Interviewer: The target is the death-on-curing protein from Cyanophyceae.

Target sequence: MQNPKFIEKEQVIRIHDELVRKSGESSAILNEGLLESALYQPKAGFGEEYFHSTIYEQAAAYLFHVACNHAFEQGNKRTAFAVMVTFLNLNDYELTMTEEKAYELTMQVVNHEVDKEQLASILKNYVTELF

Starting binder: SPMTREDYFELKLASLFAYLEEAESEIEAIARRSRARGDDDDEDEEEELELELMMIWIRAVDAADAERRRRRERERRRQRRRDRDRDRD

Computed backbone of the complex, before any changes:
């Protein structure tokens, strides 16, 4: 992927709001700087090169940093997952993982059982081109 | 298609948000069940709610993908028809 379509802060806040408002949970952002930091990671780089050069690494960075930075009062895990899946879909990939596996993987990330590099390796096995 | 990247992204988001809107009653019911079950078990309530909402998001993405697959197949059928017509000469 030479120029992936990244998800920006305003779009992530919209996704978060949709995921927590309908369930009666808080839409509060505890730390906007931590959110900005998390959303920079997938596109971080030097010059014209990304540190995360594959779609799987970029997707992993979304899940890892959004879930772990705890920028929101509630809904950090589900928002991180939704953002990662939406990023993949925006770039014409689909996640073929079962719901139970997706939840388990998200919890492993939050519990520090799976690091970002391991997460990318796992995602590579469950992500296929959409067309 | 002449859609810009931003147009394409907004179309995908609109489709996903529309699915969540249609699922609003289901989401509210899940949240009520989670709260009612676990006044004393807030940890179990949170985990169940997280799982259920992640499942709804996956279903939303799957629904959007299915429509996209149908659209691409229609395009492929049109292209195959044009190719057959051209090759018959």
């Amino acid at each position: 992927m030479q120029n992936p379509k990244f998800i920006e802060k305003e779009q992530v806040i919209r996704i978060h709001d949709e995921l927590v408002r309908k369930s009666g949970e808080s839409s509060a952002i505890l730390n906007e700087g931590l959110l900005e930091s998390a959303l920079y990671q997938p596109k971080a780089g030097f010059g014209e090169e990304y540190f995360h050069s594959t779609i799987y690494e970029q997707a992993a960075a979304y899940l890892f940093h959004v879930a772990c930075n705890h920028a929101f009062e509630q809904g950090n895990k589900r928002t991180a997952f939704a953002v990662m899946v939406t990023f993949l879909n925006l770039n014409d990939y689909e996640l073929t993982m079962t719901e139970e596996k997706a939840y388990e993987l998200t919890m492993q990330v939050v519990n520090h059982e799976v690091d970002k590099e391991q997460l990318a390796s796992i995602l590579k096995n469950y992500v296929t081109e959409l067309f | 298609s002449p859609m810009t990247r931003e147009d394409y992204f907004e179309l995908k988001l609109a489709s996903l948000f529309a699915y969540l809107e249609e699922a609003e009653s289901e989401i509210e019911a899940i949240a009520r069940r989670s709260r009612a079950r676990g006044d004393d078990d807030d940890e179990d309530e949170e985990e169940e709610l997280e799982l259920e909402l992640m499942m709804i998001w996956i279903r939303a993405v799957d629904a959007a993908d299915a429509e996209r697959r149908r659209r691409r197949e229609r395009e492929r059928r049109r292209q195959r028809r044009r190719d057959r017509d051209r090759d018959r000469d």

Designer: All structures and binding outcomes here are computed predictions, and none has been measured.

Interviewer: Should I expect the binder edits Phe9 to Leu and Glu50 to Gln to leave binding intact, or change it?

Designer: Change it for the worse, by prediction. In the starting binder, Phe9 on the first helix rests against the target's Ile7, Gln11 and Leu90, while Glu50 on the second forms a salt bridge with the target's Arg78. The mutant cannot be placed reliably on the target, and neither edit can be blamed alone.

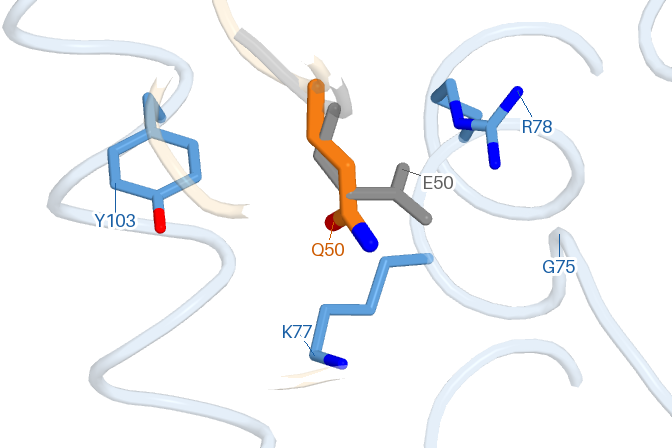
Glu50 to Gln, with the old side chain gray, the new one orange, and the target's Gly75, Lys77, Arg78 and Tyr103 blue. These views use one predicted model apiece and draw its polar contacts as dashes; the description keeps to bonds found in a majority of the models.

Interviewer: Relative to the running best, still the start, would Asp65 to Gln raise or lower binding?

Designer: Neither; predicted binding is about the same. On the second helix, Gln removes a negative charge beside the target's Glu94 and hydrogen bonds to its Asn89 and Leu95 backbone. However, the binder's Lys12 loses its own bond to that Asn89, which may offset the gain.

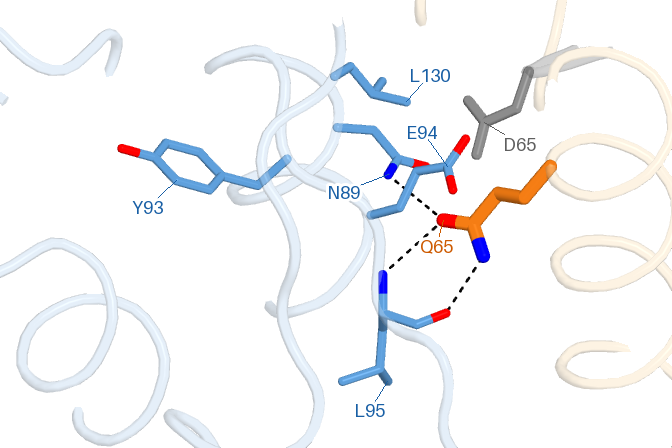
Asp65 to Gln, near the target's Asn89, Glu94, Leu95 and Leu130.

Interviewer: Which direction does affinity move with Ser34 to Arg?

Designer: Computed affinity stays roughly put. Ser34, on the first helix, has no lasting contact with the target. Arg forms a salt bridge with the target's Glu25 but also approaches its Arg78, so attraction and repulsion may cancel.

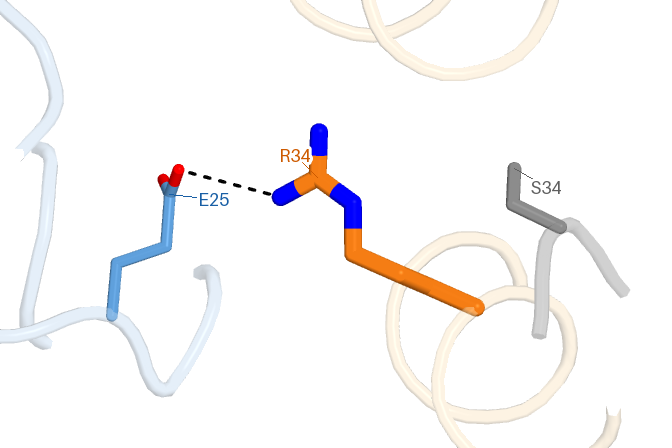
Ser34 to Arg near the target's Glu25, with the old binder laid onto the new pose.

Interviewer: Any binding penalty from Trp57 to Thr?

Designer: None; it's a large predicted bonus, and this mutant becomes the running best. Trp57, on the second helix, touches the target's Ile15, Leu19 and Ala82, with hydrogen bonds to its Thr86 and Ala82 backbone. Thr sits against the target's Leu19 and Arg78, while the binder's Phe9, Leu20 and Glu21 gain packing against the target's Thr86, Leu19 and Lys22, respectively. My inference is that the bulky ring, despite its contacts, keeps the first helix from settling.

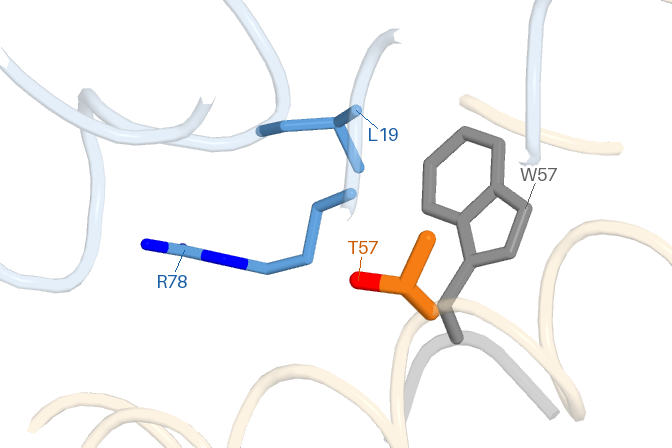
Trp57 to Thr by the target's Leu19 and Arg78, with the old binder laid onto the new pose.

Interviewer: Should I expect Glu21 to Asp to leave binding intact, or change it?

Designer: Leave it intact, the prediction says. Either acid on the first helix pairs with the target's Lys22 and lies near its negatively charged Glu18, so shortening the side chain seems to preserve the balance. Glu stays.

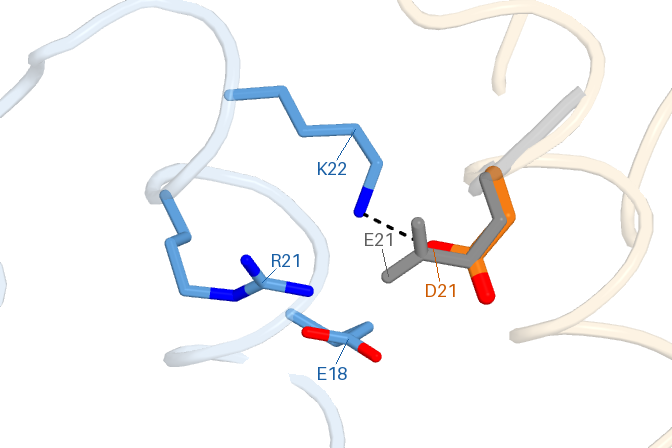
Glu21 to Asp, beside the target's Glu18, Arg21 and Lys22.

Interviewer: Would Leu53 to Asp, Ile58 to Trp and Arg59 to Pro together be expected to raise or lower binding?

Designer: Lower it, by a large predicted margin. In the running best, Leu53 leans on the target's Ser23 and Arg78, Ile58 fits among its Phe81, Glu99, Ala102 and Tyr103, and Arg59 pairs with its Glu99. The mutant has no dependable bound arrangement to inspect. Asp may bury a charge, Trp may crowd the interface and Pro may break the second helix, but this mutant cannot separate those effects.

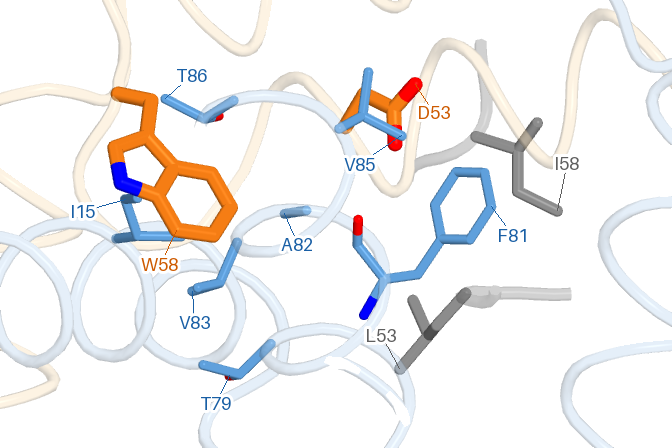
Ile58 to Trp and Leu53 to Asp, laid onto the earlier design's pose, with target residues including Ile15, Phe81, Ala82 and Val85.

Interviewer: Which way does affinity move with Asp62 to Phe?

Designer: Upward in the model, and the edit is carried forward. Asp62, on the second helix, has no steady partner, whereas Phe reaches the target's Phe81, Leu95, Met97, Glu99 and Ala102. The ring probably helps by covering a largely nonpolar patch that suits a short acid poorly.

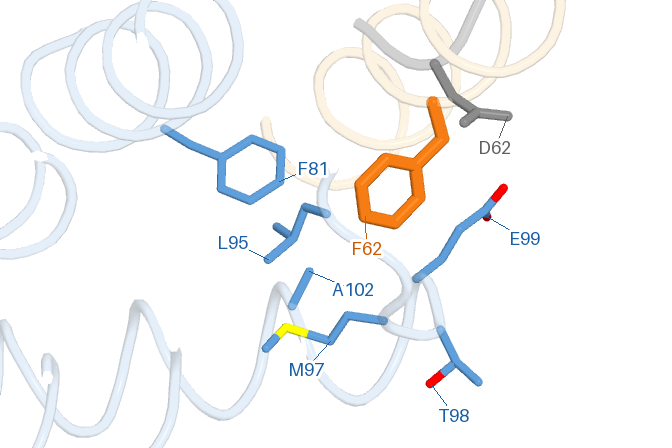
Asp62 to Phe, with the target's Phe81, Leu95, Met97, Glu99 and Ala102.

Interviewer: Any binding penalty from Leu13 to Glu with Glu24 to Leu?

Designer: Yes, a large predicted penalty. Both sit on the first helix. Leu13 rests on the target's Ile15, but Glu there only grazes its Gln11, while position 24 touches the target's Lys22 either way. The binder's Phe9 also loses the target's Gln11 and Thr86, and the binder's Glu10 loses its salt bridge to the target's Arg14. A charge at a nonpolar contact is a plausible cause, though neither edit is tested alone.

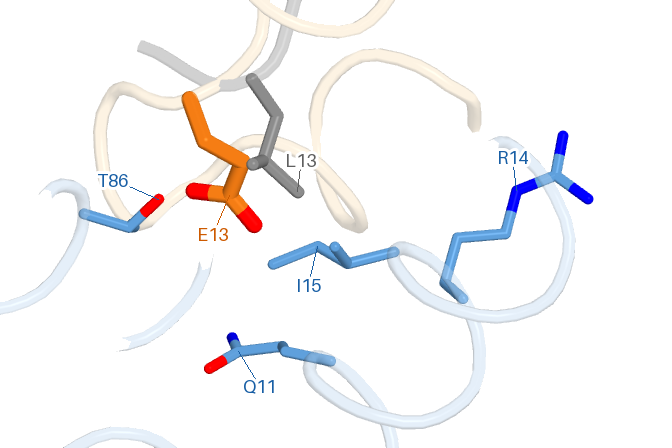
Leu13 to Glu, near the target's Gln11, Arg14, Ile15 and Thr86.

Interviewer: Relative to the running best, would Leu20 to Ser raise or lower predicted binding?

Designer: Lower it, most likely. Leu20, on the first helix, lies against the target's Glu18 and Leu19, whereas Ser only brushes its Glu18 and Lys22. A small polar side chain presumably leaves the target's Leu19 less well covered.

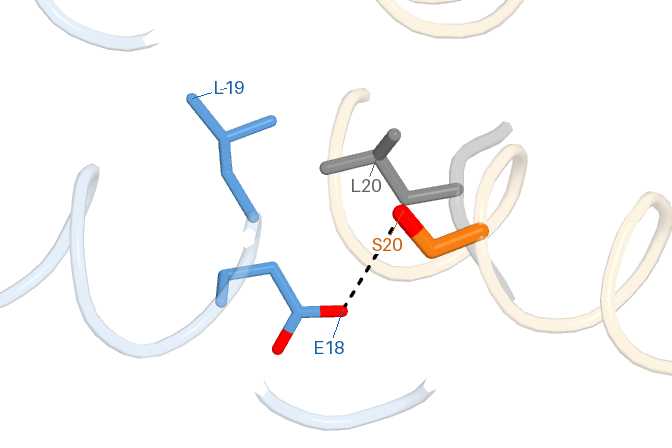
Leu20 to Ser, beside the target's Glu18 and Leu19.

Interviewer: Which direction does affinity move when Glu50 to Gln is combined with Asp65 to Gln?

Designer: Upward, as computed, and both edits join the running best. Glu50 has a salt bridge to the target's Arg78 but sits near its Glu25, and neutral Gln hydrogen bonds to both. Gln65 keeps a hydrogen bond to the target's Asn89, adds one to its Leu95 backbone and removes the like charge beside its Glu94. Relief of repulsion may explain the gain, but I can't divide the credit. Both edits appear earlier without benefit, so their surroundings seem to matter.

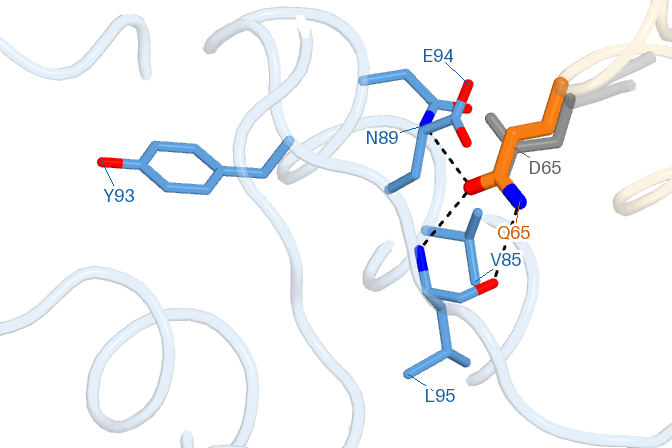
Asp65 to Gln, with the target's Val85, Asn89, Tyr93, Glu94 and Leu95.

Interviewer: Any binding penalty from Leu53 to Asp on its own?

Designer: Yes, a penalty is predicted. Asp still touches the target's Arg78, but gives up Leu's contact with the target's Ser23 and brings a negative charge near its Glu25. The binder's Gln50 also loses its hydrogen bonds to that Glu25 and Arg78, suggesting that the acid disturbs its neighbor too.

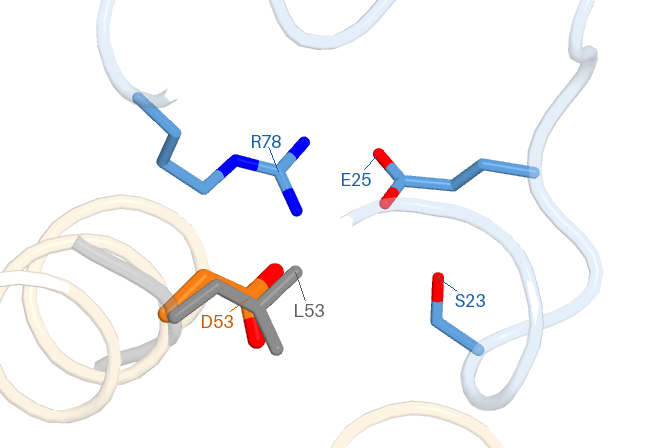
Leu53 to Asp, near the target's Ser23, Glu25 and Arg78.

Interviewer: Should I expect Leu51 to Arg to leave binding intact, or change it?

Designer: Leave it intact, according to the model, so the running best stands. Both residues lie against the target's Tyr103 from the second helix. The hydrocarbon stem of Arg can probably stand in for Leu.

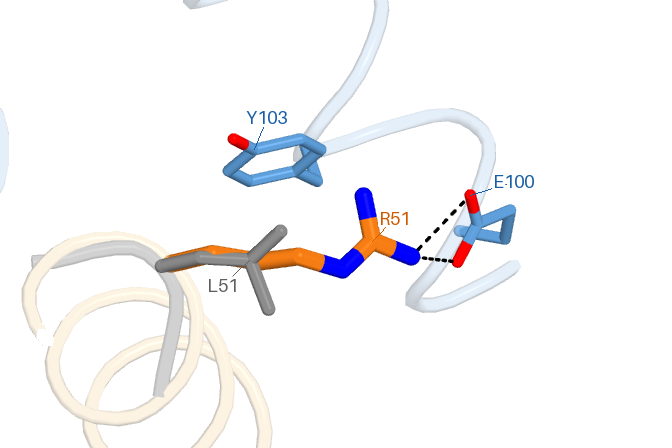
Leu51 to Arg, beside the target's Glu100 and Tyr103.

Interviewer: Would Ser34 to Arg, Leu51 to Arg and Arg68 to Asp together be expected to raise or lower binding?

Designer: Raise it, the prediction says, and all three are carried forward. Arg34 only skims the target's Glu25 and Gln74, and Arg51 keeps the contact with its Tyr103. On the second helix, Arg68 has a salt bridge to the target's Asp92 and a hydrogen bond to its Asn89 backbone, while Asp68 hardly reaches the target. Meanwhile, the binder's Tyr8, Lys12 and Arg72 gain hydrogen bonds to that Asn89. Removing Arg68 may make room for them, but that edit is never tried alone, so the credit belongs to the combination.

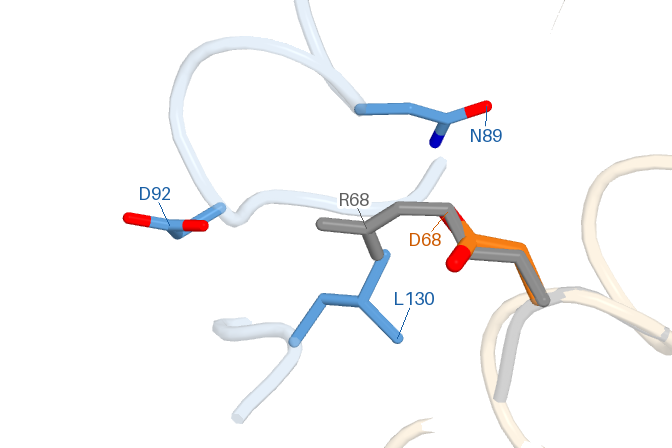
Arg68 to Asp, near the target's Asn89, Asp92 and Leu130.

Interviewer: Where does affinity go with Glu10 to Lys and Arg72 to Lys?

Designer: Nowhere much in the prediction, and neither is kept. Lys10 gives up the salt bridge to the target's Arg14. Lys72 loses the target's Leu130 but holds on to its Asn89 backbone, Asp92 and Phe131. The lost contacts appear dispensable, at least in this pairing.

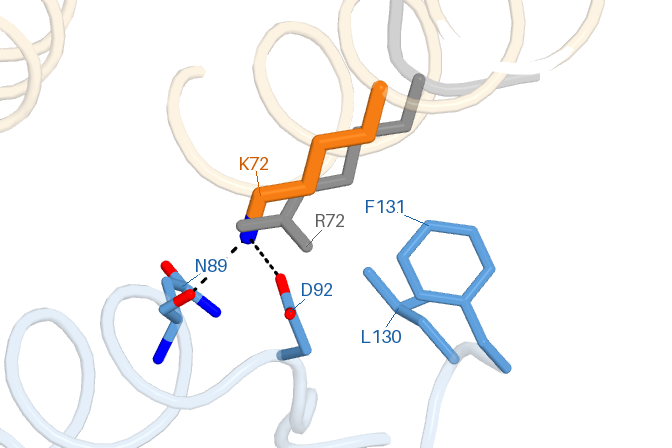
Arg72 to Lys, with the target's Asn89, Asp92, Leu130 and Phe131.

Interviewer: Any binding penalty from Arg51 to Val?

Designer: None is predicted, and no bonus either. Val touches the target's Tyr103 as Arg does, so the positive charge seems to add little.

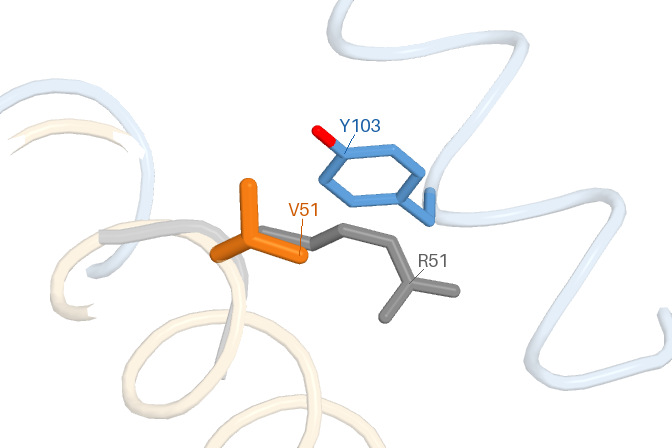
Arg51 to Val, beside the target's Tyr103.

Interviewer: Should I expect Arg51 to Ala to leave binding intact, or change it?

Designer: Leave it intact, as modelled, so Arg stays. Even Ala reaches the target's Tyr103. With Leu, Arg, Val and Ala faring alike, this contact apparently asks little of the side chain.

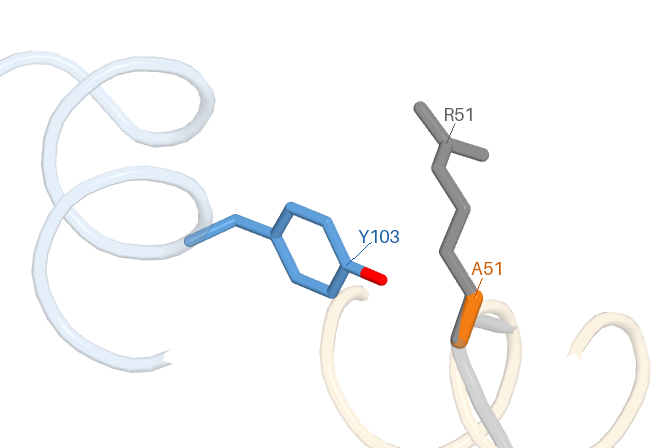
Arg51 to Ala, beside the target's Tyr103.

Interviewer: Which design ranks best overall?

Designer: The one carrying Ser34 to Arg, Glu50 to Gln, Leu51 to Arg, Trp57 to Thr, Asp62 to Phe, Asp65 to Gln and Arg68 to Asp. It is predicted to bind far better than the start, with a confidently modelled interface.

Its sequence: SPMTREDYFELKLASLFAYLEEAESEIEAIARRRRARGDDDDEDEEEELQRELMMITIRAVFAAQAEDRRRRERERRRQRRRDRDRDRD

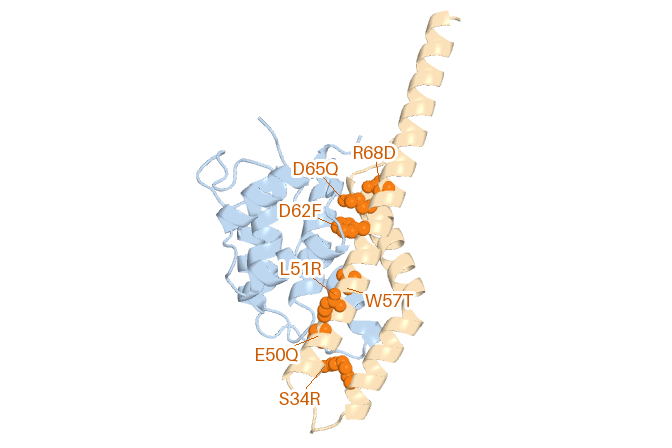
The whole final complex, with the target pale blue, the binder pale orange and the side chains that differ from the start as orange spheres.

Interviewer: What does this target want from a binder?

Designer: The predictions favor nonpolar contacts of suitable size along both helices. On the binder's first helix, that means Leu20 against the target's Leu19, and probably Phe9 and Leu13 near its Gln11 and Ile15, though those two are only edited alongside others. On the second, they favor Leu53 by the target's Ser23 and Arg78, a small residue such as Thr at 57, and Phe62 on the patch around the target's Phe81, Leu95 and Met97. The binder's Ile58 is probably worth keeping too.

Near the target's acidic Glu25 and Glu94, they favor neutral hydrogen bonders, with Gln at binder positions 50 and 65 taken together. The best design also bonds to the target's Asn89 from binder positions 8, 12 and 72, while position 51 accepts every residue tried.

They disfavor a bulky Trp at binder position 57, Ser at 20 and Asp at 53. On the weaker evidence of combined edits, they also argue against Leu at 9, an acid at 13, Trp at 58 and Pro within the second helix.